Substitutions in a nanobody modelled against thioredoxin from Eubacteriales

Target, thioredoxin from Eubacteriales: MKILELTEQNFEQYVMHSEKPVIVDFYAPWCAPCKSMAPVLEELSSEHPDCPIGKVNVDEYPNLAREFQVMSVPTFFLIKNGKPEKRVTGAVKKSELEKWCIQAES

Starting nanobody, numbered sequentially along the chain: QVQLVESGGGLVQPGGSLRLSCAASRSIDSFSIVGWYRQAPGKERESVASHWLLSTTYYADSVKGRFTISRDNAKNTVYLQMNSLKPEDTAVYYCTTFSLASMEESWGQGTQVTVSS

Modelled complex:
Amino acid sequence: MKILELTEQNFEQYVMHSEKPVIVDFYAPWCAPCKSMAPVLEELSSEHPDCPIGKVNVDEYPNLAREFQVMSVPTFFLIKNGKPEKRVTGAVKKSELEKWCIQAES
Amino acid sequence: QVQLVESGGGLVQPGGSLRLSCAASRSIDSFSIVGWYRQAPGKERESVASHWLLSTTYYADSVKGRFTISRDNAKNTVYLQMNSLKPEDTAVYYCTTFSLASMEESWGQGTQVTVSS
Repeated sequence: MKILELTEQNFEQYVMHSEKPVIVDFYAPWCAPCKSMAPVLEELSSEHPDCPIGKVNVDEYPNLAREFQVMSVPTFFLIKNGKPEKRVTGAVKKSELEKWCIQAES
Repeated sequence: QVQLVESGGGLVQPGGSLRLSCAASRSIDSFSIVGWYRQAPGKERESVASHWLLSTTYYADSVKGRFTISRDNAKNTVYLQMNSLKPEDTAVYYCTTFSLASMEESWGQGTQVTVSS
């Protein structure tokens, strides 16, 4: 499953209106910890099709990052039913994000 | 802890309007999202509208163009203006605040809106 590039124009439809819980990755292209997470997120996305993953480039969409109070990258949110349920900053283990997907299934 | 109290619900005919108010017990933090959710009998609670930090608003597709969320920080109050009401809008409406700093949420007790001919 491909990780979706999120924009100000598609965020509402793909994240806020999602019937599934969505992980949102706020990242920057220059961010080494963000790059280290890419294979982890690809693995997680393929293993959990009911927990889609999208990513926001904070250099391209700084206002979207500010709406979420993102002060450093990477920052991950779990969004379910139109609201943020979880957040974590920094590179994390796959198992932490996987736990979010499992706990959010309903 | 913010306490939230909704008011302005009631019985209204299809095509009518209501304005819901949500009074907060103290100042709503500028880093908080405010929103309205609703729950109809036998259905899951759903997001209706939210108002984010930079005044971005999101609306459920079923209410776009008919409902408007707003906030008045000076009065510690959140509003939902509901126009062109339909029977399918019948639900208990809940006001919410959500702090992005603490990831804490507050909910009101709800106000009933009934749209019936």

Every structure and every effect on binding described here came from computation, and none was measured.

Round 1. The substitution p.Trp52Leu, in CDR2, ranked far lower than the starting design. Trp52 had rested against the target's Met16, Glu67, Phe68 and Pro84, whereas the leucine variant could not be placed reliably. That mostly hydrophobic patch may have needed a broad, flat ring that leucine could not supply. The starting design remained the template.

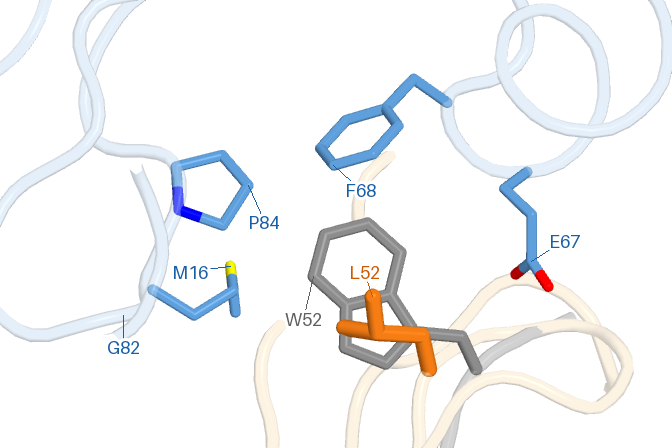
Binder p.Trp52Leu near target Met16, Glu67, Phe68 and Pro84, with the old side chain in gray, the new one in orange and target residues in blue. The close-ups each come from a single predicted structure, whose polar contacts are dashed; the description keeps to bonds found in a majority of the models.

Round 2. With p.Tyr58Trp in CDR2, computed binding went down sharply. Tyr58 had lain against the target's helical residues Phe11, Glu12 and Met16, and the variant had no dependable docked position. Tryptophan kept the aromatic character, so its extra bulk or the missing hydroxyl may have been the problem. The template kept Tyr58.

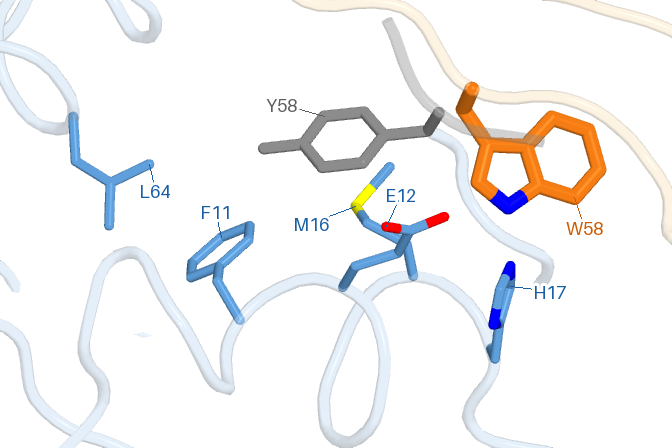
Binder p.Tyr58Trp beside target Phe11, Glu12, Met16 and His17.

Round 3. The CDR3 substitution p.Phe98Leu underperformed in silico by a wide margin and was dropped. Phe98 had touched the target's Pro84, and with leucine the placement of the nanobody became uncertain. Both side chains are hydrophobic, which suggested that shape mattered here as well.

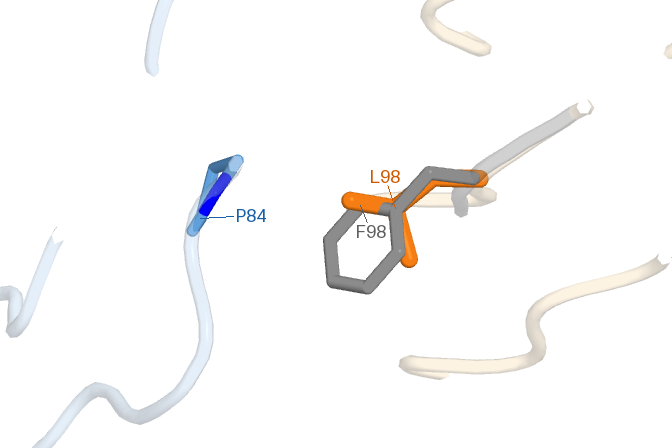
Binder p.Phe98Leu near target Pro84, with the variant laid onto the earlier design's pose.

Round 4. Together, p.Leu53Asn in CDR2 and p.Leu100Phe in CDR3 reduced predicted binding. Asn53 kept the backbone hydrogen bond to target Glu67 and added a bond to that residue's backbone, but lost leucine's contact with target Gln69. Phe100 retained leucine's contacts with target Phe68, Gln69, Pro84 and Arg87, and also reached Glu67 and Phe77. Nearby, binder Leu54 lost touch with target Asn63. The added contacts did not translate into a better rank, and neither substitution could be blamed alone. Both were discarded.

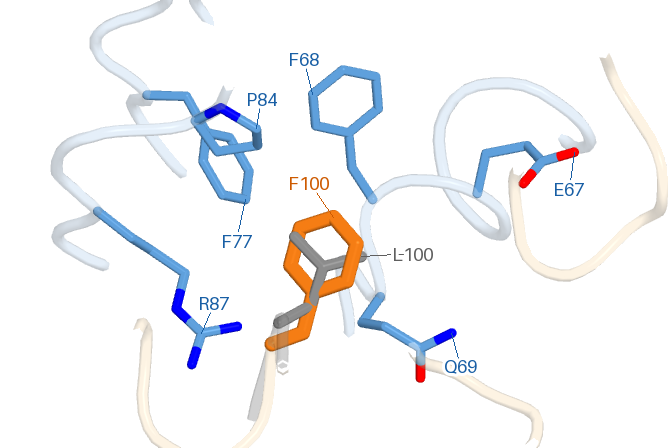
Binder p.Leu100Phe among target Glu67, Phe68, Gln69, Phe77, Pro84 and Arg87.

Round 5. The pair p.Leu54His and p.Leu100Glu ranked far worse than the template. Binder Leu54 had lain along target Asn63, Arg66 and Glu67, while Leu100 had met target Phe68 and Pro84. No trustworthy complex emerged. Putting a carboxylate against that nonpolar surface could have been costly, although the histidine may also have contributed. The template kept both leucines.

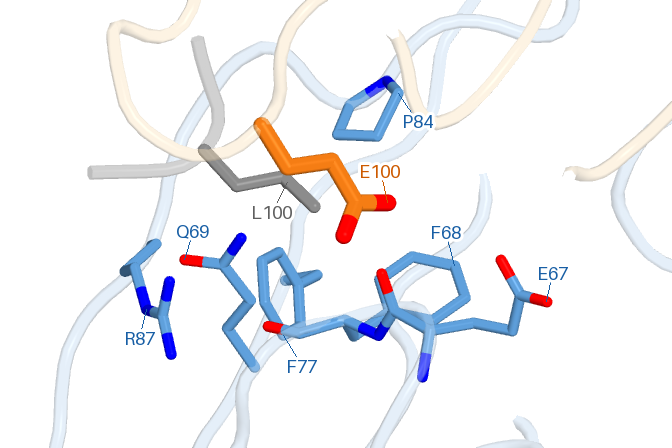
Binder p.Leu100Glu near target Phe68, Phe77, Pro84 and Arg87.

Round 6. With p.Ser99Thr in CDR3, predicted binding was improved. Neither serine nor threonine made a lasting contact with the target. Elsewhere, binder Ser32 gained a hydrogen bond to target Gln69 as binder Leu53 lost its contact there, and binder Glu105 settled against target Lys83. The effect was presumably indirect, perhaps because the beta-branched threonine restricted the loop's conformation. This variant became the template.

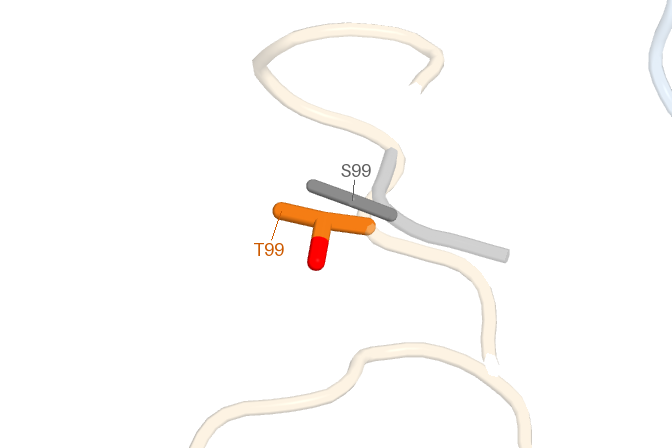
Binder p.Ser99Thr, with no target residue close enough to be drawn.

Round 7. Computed binding fell steeply with p.Ile33Phe in CDR1. Ile33 had touched target Pro84, and the variant could not be docked with any certainty. The larger ring may not have fitted among the binder side chains around it in this template, though there were no reliable contacts to confirm that. The substitution was not carried forward from this round.

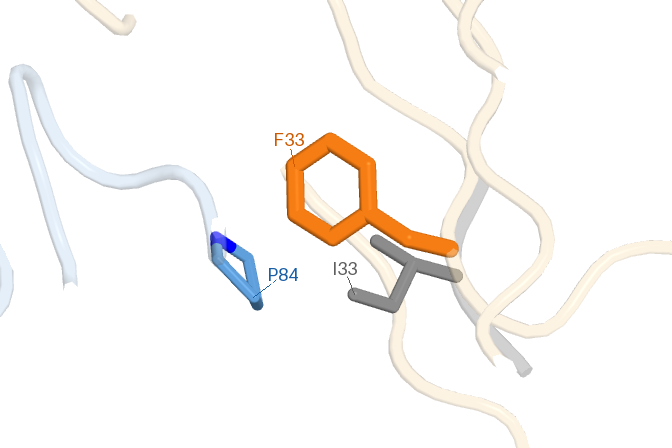
Binder p.Ile33Phe next to target Pro84.

Round 8. Combining p.Leu53Phe with p.Phe98Tyr gave a variant that ranked far lower. Binder Leu53 had held target Glu67 through a backbone hydrogen bond, and Phe98 had met target Pro84. The variant's binding mode was unresolved, so the added bulk at 53 and the new hydroxyl at 98 were both possible causes. Neither was retained.

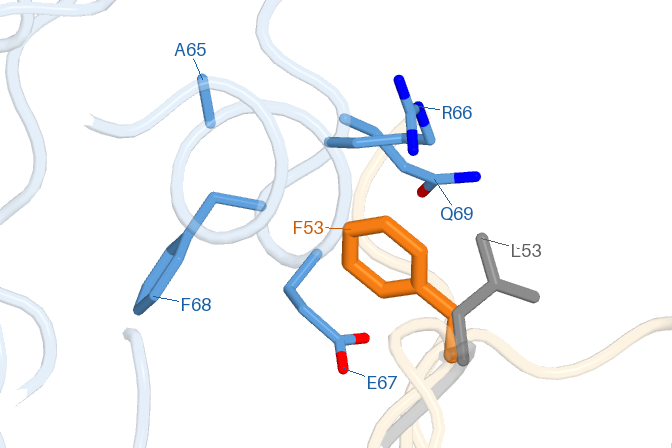
Binder p.Leu53Phe near target Arg66, Glu67, Phe68 and Gln69, with the variant laid onto the earlier design's pose.

Round 9. Predicted binding was greatly reduced by p.Thr56Glu in CDR2. Thr56 had sat against target Glu67 and hydrogen-bonded to it through both backbone and side chain. The variant found no reliable placement. Glutamate removed the hydroxyl donor and probably set one negative charge against another, so the loss was chemically plausible. Thr56 stayed.

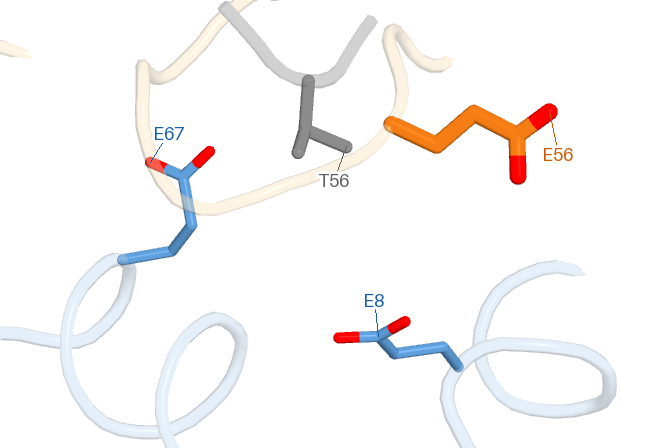
Binder p.Thr56Glu with target Glu8 and Glu67, the variant being laid onto the earlier design's pose.

Round 10. The substitution p.Tyr58Thr heavily underperformed the template in silico and was set aside. Threonine kept none of tyrosine's contacts with target Phe11, Glu12 and Met16. Binder Leu53 and Thr56 also lost their backbone bonds to target Glu67, and new contacts from binder Leu100 and Ala101 to target Gln69 evidently did not compensate. Taken with round 2, this suggested that tyrosine was about the right size for the site.

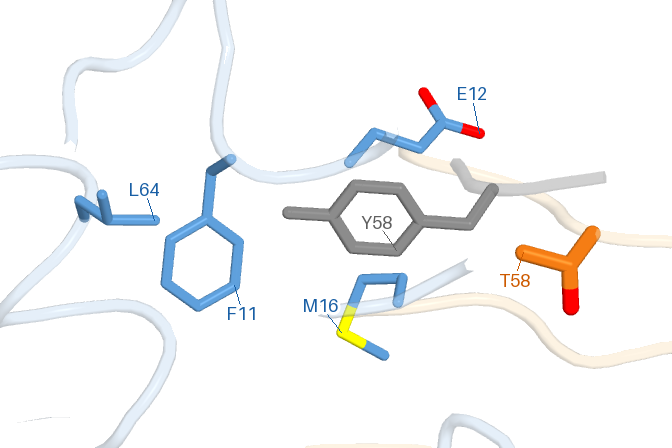
Binder p.Tyr58Thr facing target Phe11, Glu12, Met16 and Leu64.

Round 11. With p.Ser32Leu in CDR1 and p.Thr56Lys in CDR2, computed binding went down. Leu32 could not reproduce serine's hydrogen bond to target Gln69. Lys56 still touched target Glu67, but it lost threonine's hydrogen bonds and formed no salt bridge despite its opposite charge. Binder Ile33 also came away from target Pro84. The lost hydrogen bonds were a likely cost, though the two substitutions could not be separated. The template was unchanged.

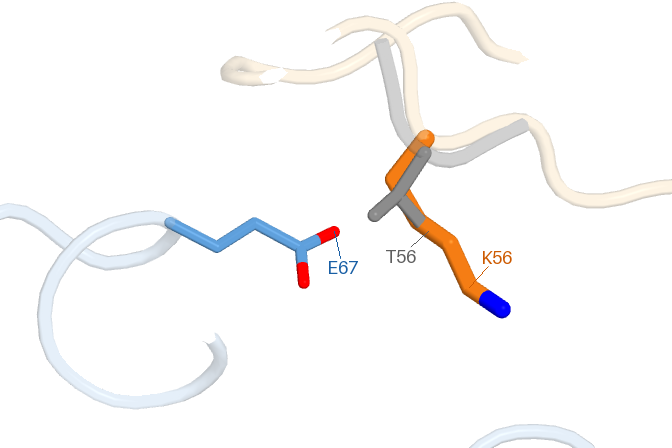
Binder p.Thr56Lys beside target Glu67.

Round 12. The pair p.Ser32Gln and p.Leu53Asp ranked much worse and was not kept. Binder Ser32 had bonded to target Gln69, and the backbone of Leu53 to target Glu67, but the variant yielded no credible arrangement. Aspartate may have been repelled by Glu67, or glutamine may have been too long to stand in for serine.

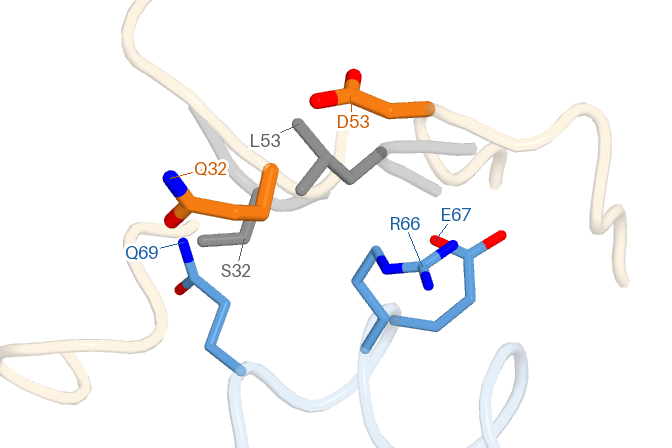
Binder p.Leu53Asp and p.Ser32Gln near target Arg66, Glu67 and Gln69, with the variant laid onto the earlier design's pose.

Round 13. On its own, p.Leu100Ser caused a large drop in predicted binding. Serine still touched target Phe68, kept the backbone bond to Arg87 and added one to Gln69, but it no longer reached Pro84. Over in CDR2, binder Thr56 lost its hydrogen bonds to target Glu67. Leucine's hydrophobic bulk had apparently helped seat the wider interface, and it stayed in the template.

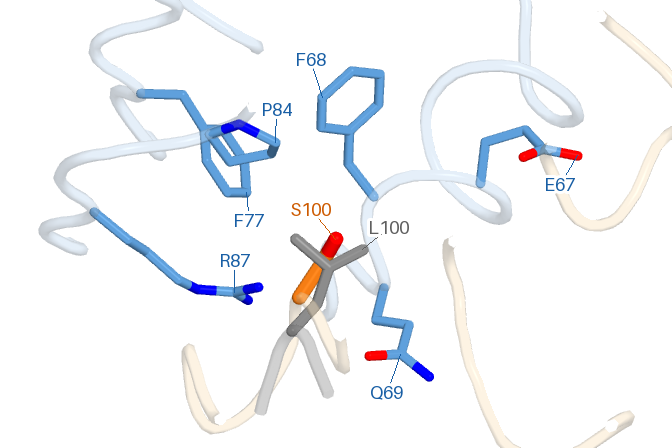
Binder p.Leu100Ser among target Phe68, Gln69, Pro84 and Arg87.

Round 14. The CDR2 substitution p.Ser55Leu ranked lower than the template. Ser55 had only grazed target Glu67, whereas leucine bonded to it through the backbone and nestled against target Phe11, Glu12, Met16 and Phe68. However, the nanobody shifted, and binder Ser32 lost its bond to target Gln69, Ile33 its contact with Pro84, and Leu54 its contact with Arg66. Filling that hydrophobic patch seemed to cost more than it gained, and Ser55 was retained.

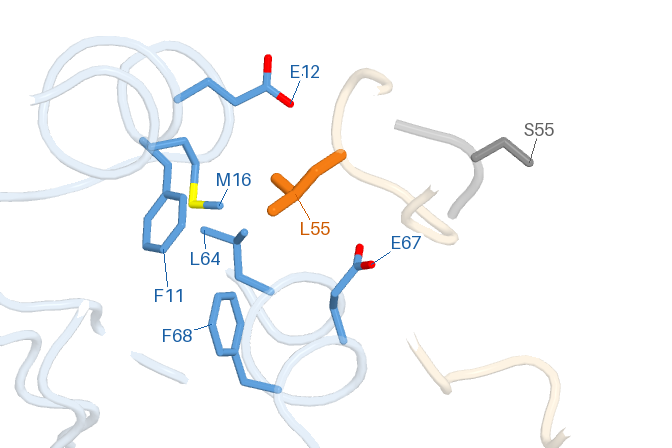
Binder p.Ser55Leu near target Phe11, Glu12, Met16, Glu67 and Phe68, with the old binder laid onto the new pose.

Round 15. Computed binding went down greatly with p.Ser32Asn plus p.Thr56Gly. Asn32 touched target Gln69 but hydrogen-bonded to the backbone of Glu67 instead, while Gly56 made no steady contact. Target Glu12 also lost its backbone bond from binder Tyr59 and its salt bridge with binder Lys64. A more flexible CDR2 lacking the threonine hydroxyl could explain this, but the asparagine's share was unknown. Both substitutions were dropped.

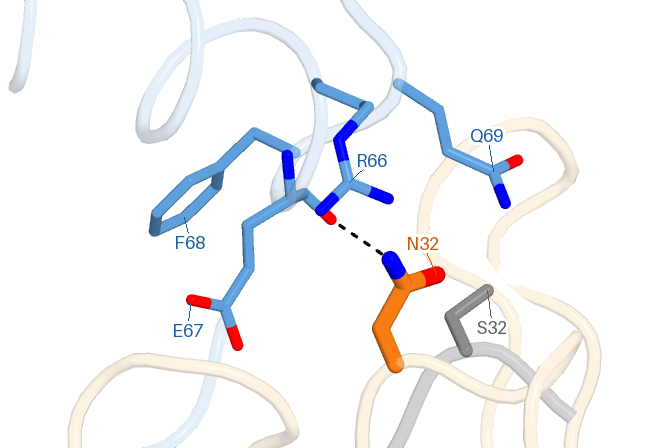
Binder p.Ser32Asn near target Arg66, Glu67, Phe68 and Gln69.

Round 16. The combination of p.Trp52Phe and p.Phe98Ile outperformed the template in silico. Phe52 covered target Met16, Glu67 and Phe68 just as tryptophan had, consistent with the need for a ring inferred in round 1. Ile98 met target Lys83, where phenylalanine had met Pro84. The gain came despite binder Glu105 lying close to the like-charged target Glu85. The contacts did not show which substitution helped, or why isoleucine was tolerated when leucine had not been in round 3. The pair entered the template.

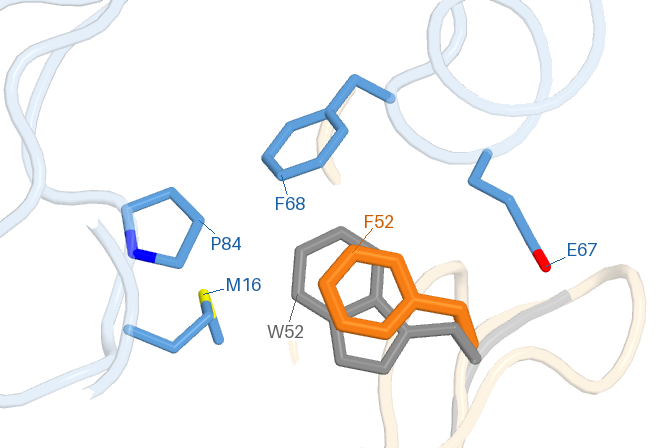
Binder p.Trp52Phe against target Met16, Glu67, Phe68 and Pro84.

Round 17. Tried on this template, p.Ile33Phe ranked higher and was kept. Phe33 preserved isoleucine's contact with target Pro84 and extended to Lys83. Binder Tyr37 gained a hydrogen bond to the backbone of target Lys83, and binder Ser32 and Leu100 added contacts with target Gln69. The same substitution had ranked far lower in round 7, and the templates differed only at positions 52 and 98. The smaller residues there had probably made room for the ring.

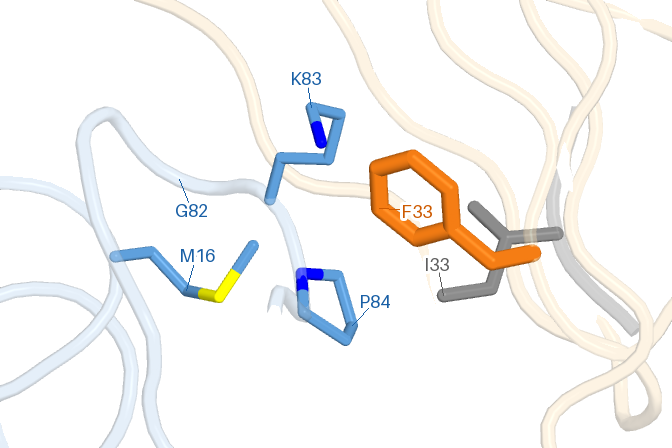
Binder p.Ile33Phe near target Met16, Gly82, Lys83 and Pro84.

The best design carried p.Ile33Phe, p.Trp52Phe, p.Phe98Ile and p.Ser99Thr. It ranked far higher than the start, and its interface was predicted with confidence.

Final nanobody: QVQLVESGGGLVQPGGSLRLSCAASRSIDSFSFVGWYRQAPGKERESVASHFLLSTTYYADSVKGRFTISRDNAKNTVYLQMNSLKPEDTAVYYCTTITLASMEESWGQGTQVTVSS

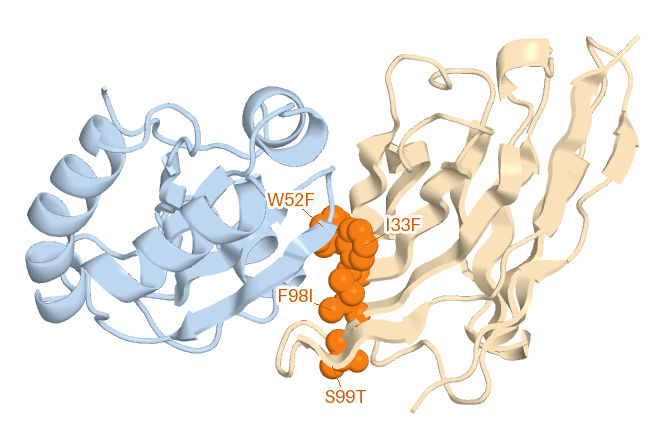
The whole final complex, with the target in pale blue, the binder in pale orange and the side chains that differ from the start as orange spheres.

On the target's helical side, the predictions favored an aromatic ring at binder position 52 over target Met16 and Phe68, and tyrosine at 58 against target Glu12 and Met16. Target Glu67 was held by the backbones of binder Leu53, Leu54 and Thr56, and by the Thr56 hydroxyl. Small polar serines were preferred at binder position 55 and at 32, which bonded to target Gln69. Binder Tyr59 and Lys64 anchored target Glu12, though neither was varied.

Along the target's strand from Lys83 to Arg87, the predictions favored hydrophobic side chains that fitted together: binder Phe33, Ile98 and Leu100, with Thr99 helping indirectly. The unvaried binder residues Tyr37, Met103 and Glu105 added hydrogen bonds, packing and a salt bridge to target Lys83, respectively.

The predictions argued against acidic residues near target Glu67, polar residues at binder position 100, a larger or much smaller residue at 58, leucine at 52, 55 or 98, and Phe33 alongside both Trp52 and Phe98. Some of these warnings rested on paired substitutions and were less certain. Extra contacts at one position did not raise predicted binding when the rest of the interface was displaced.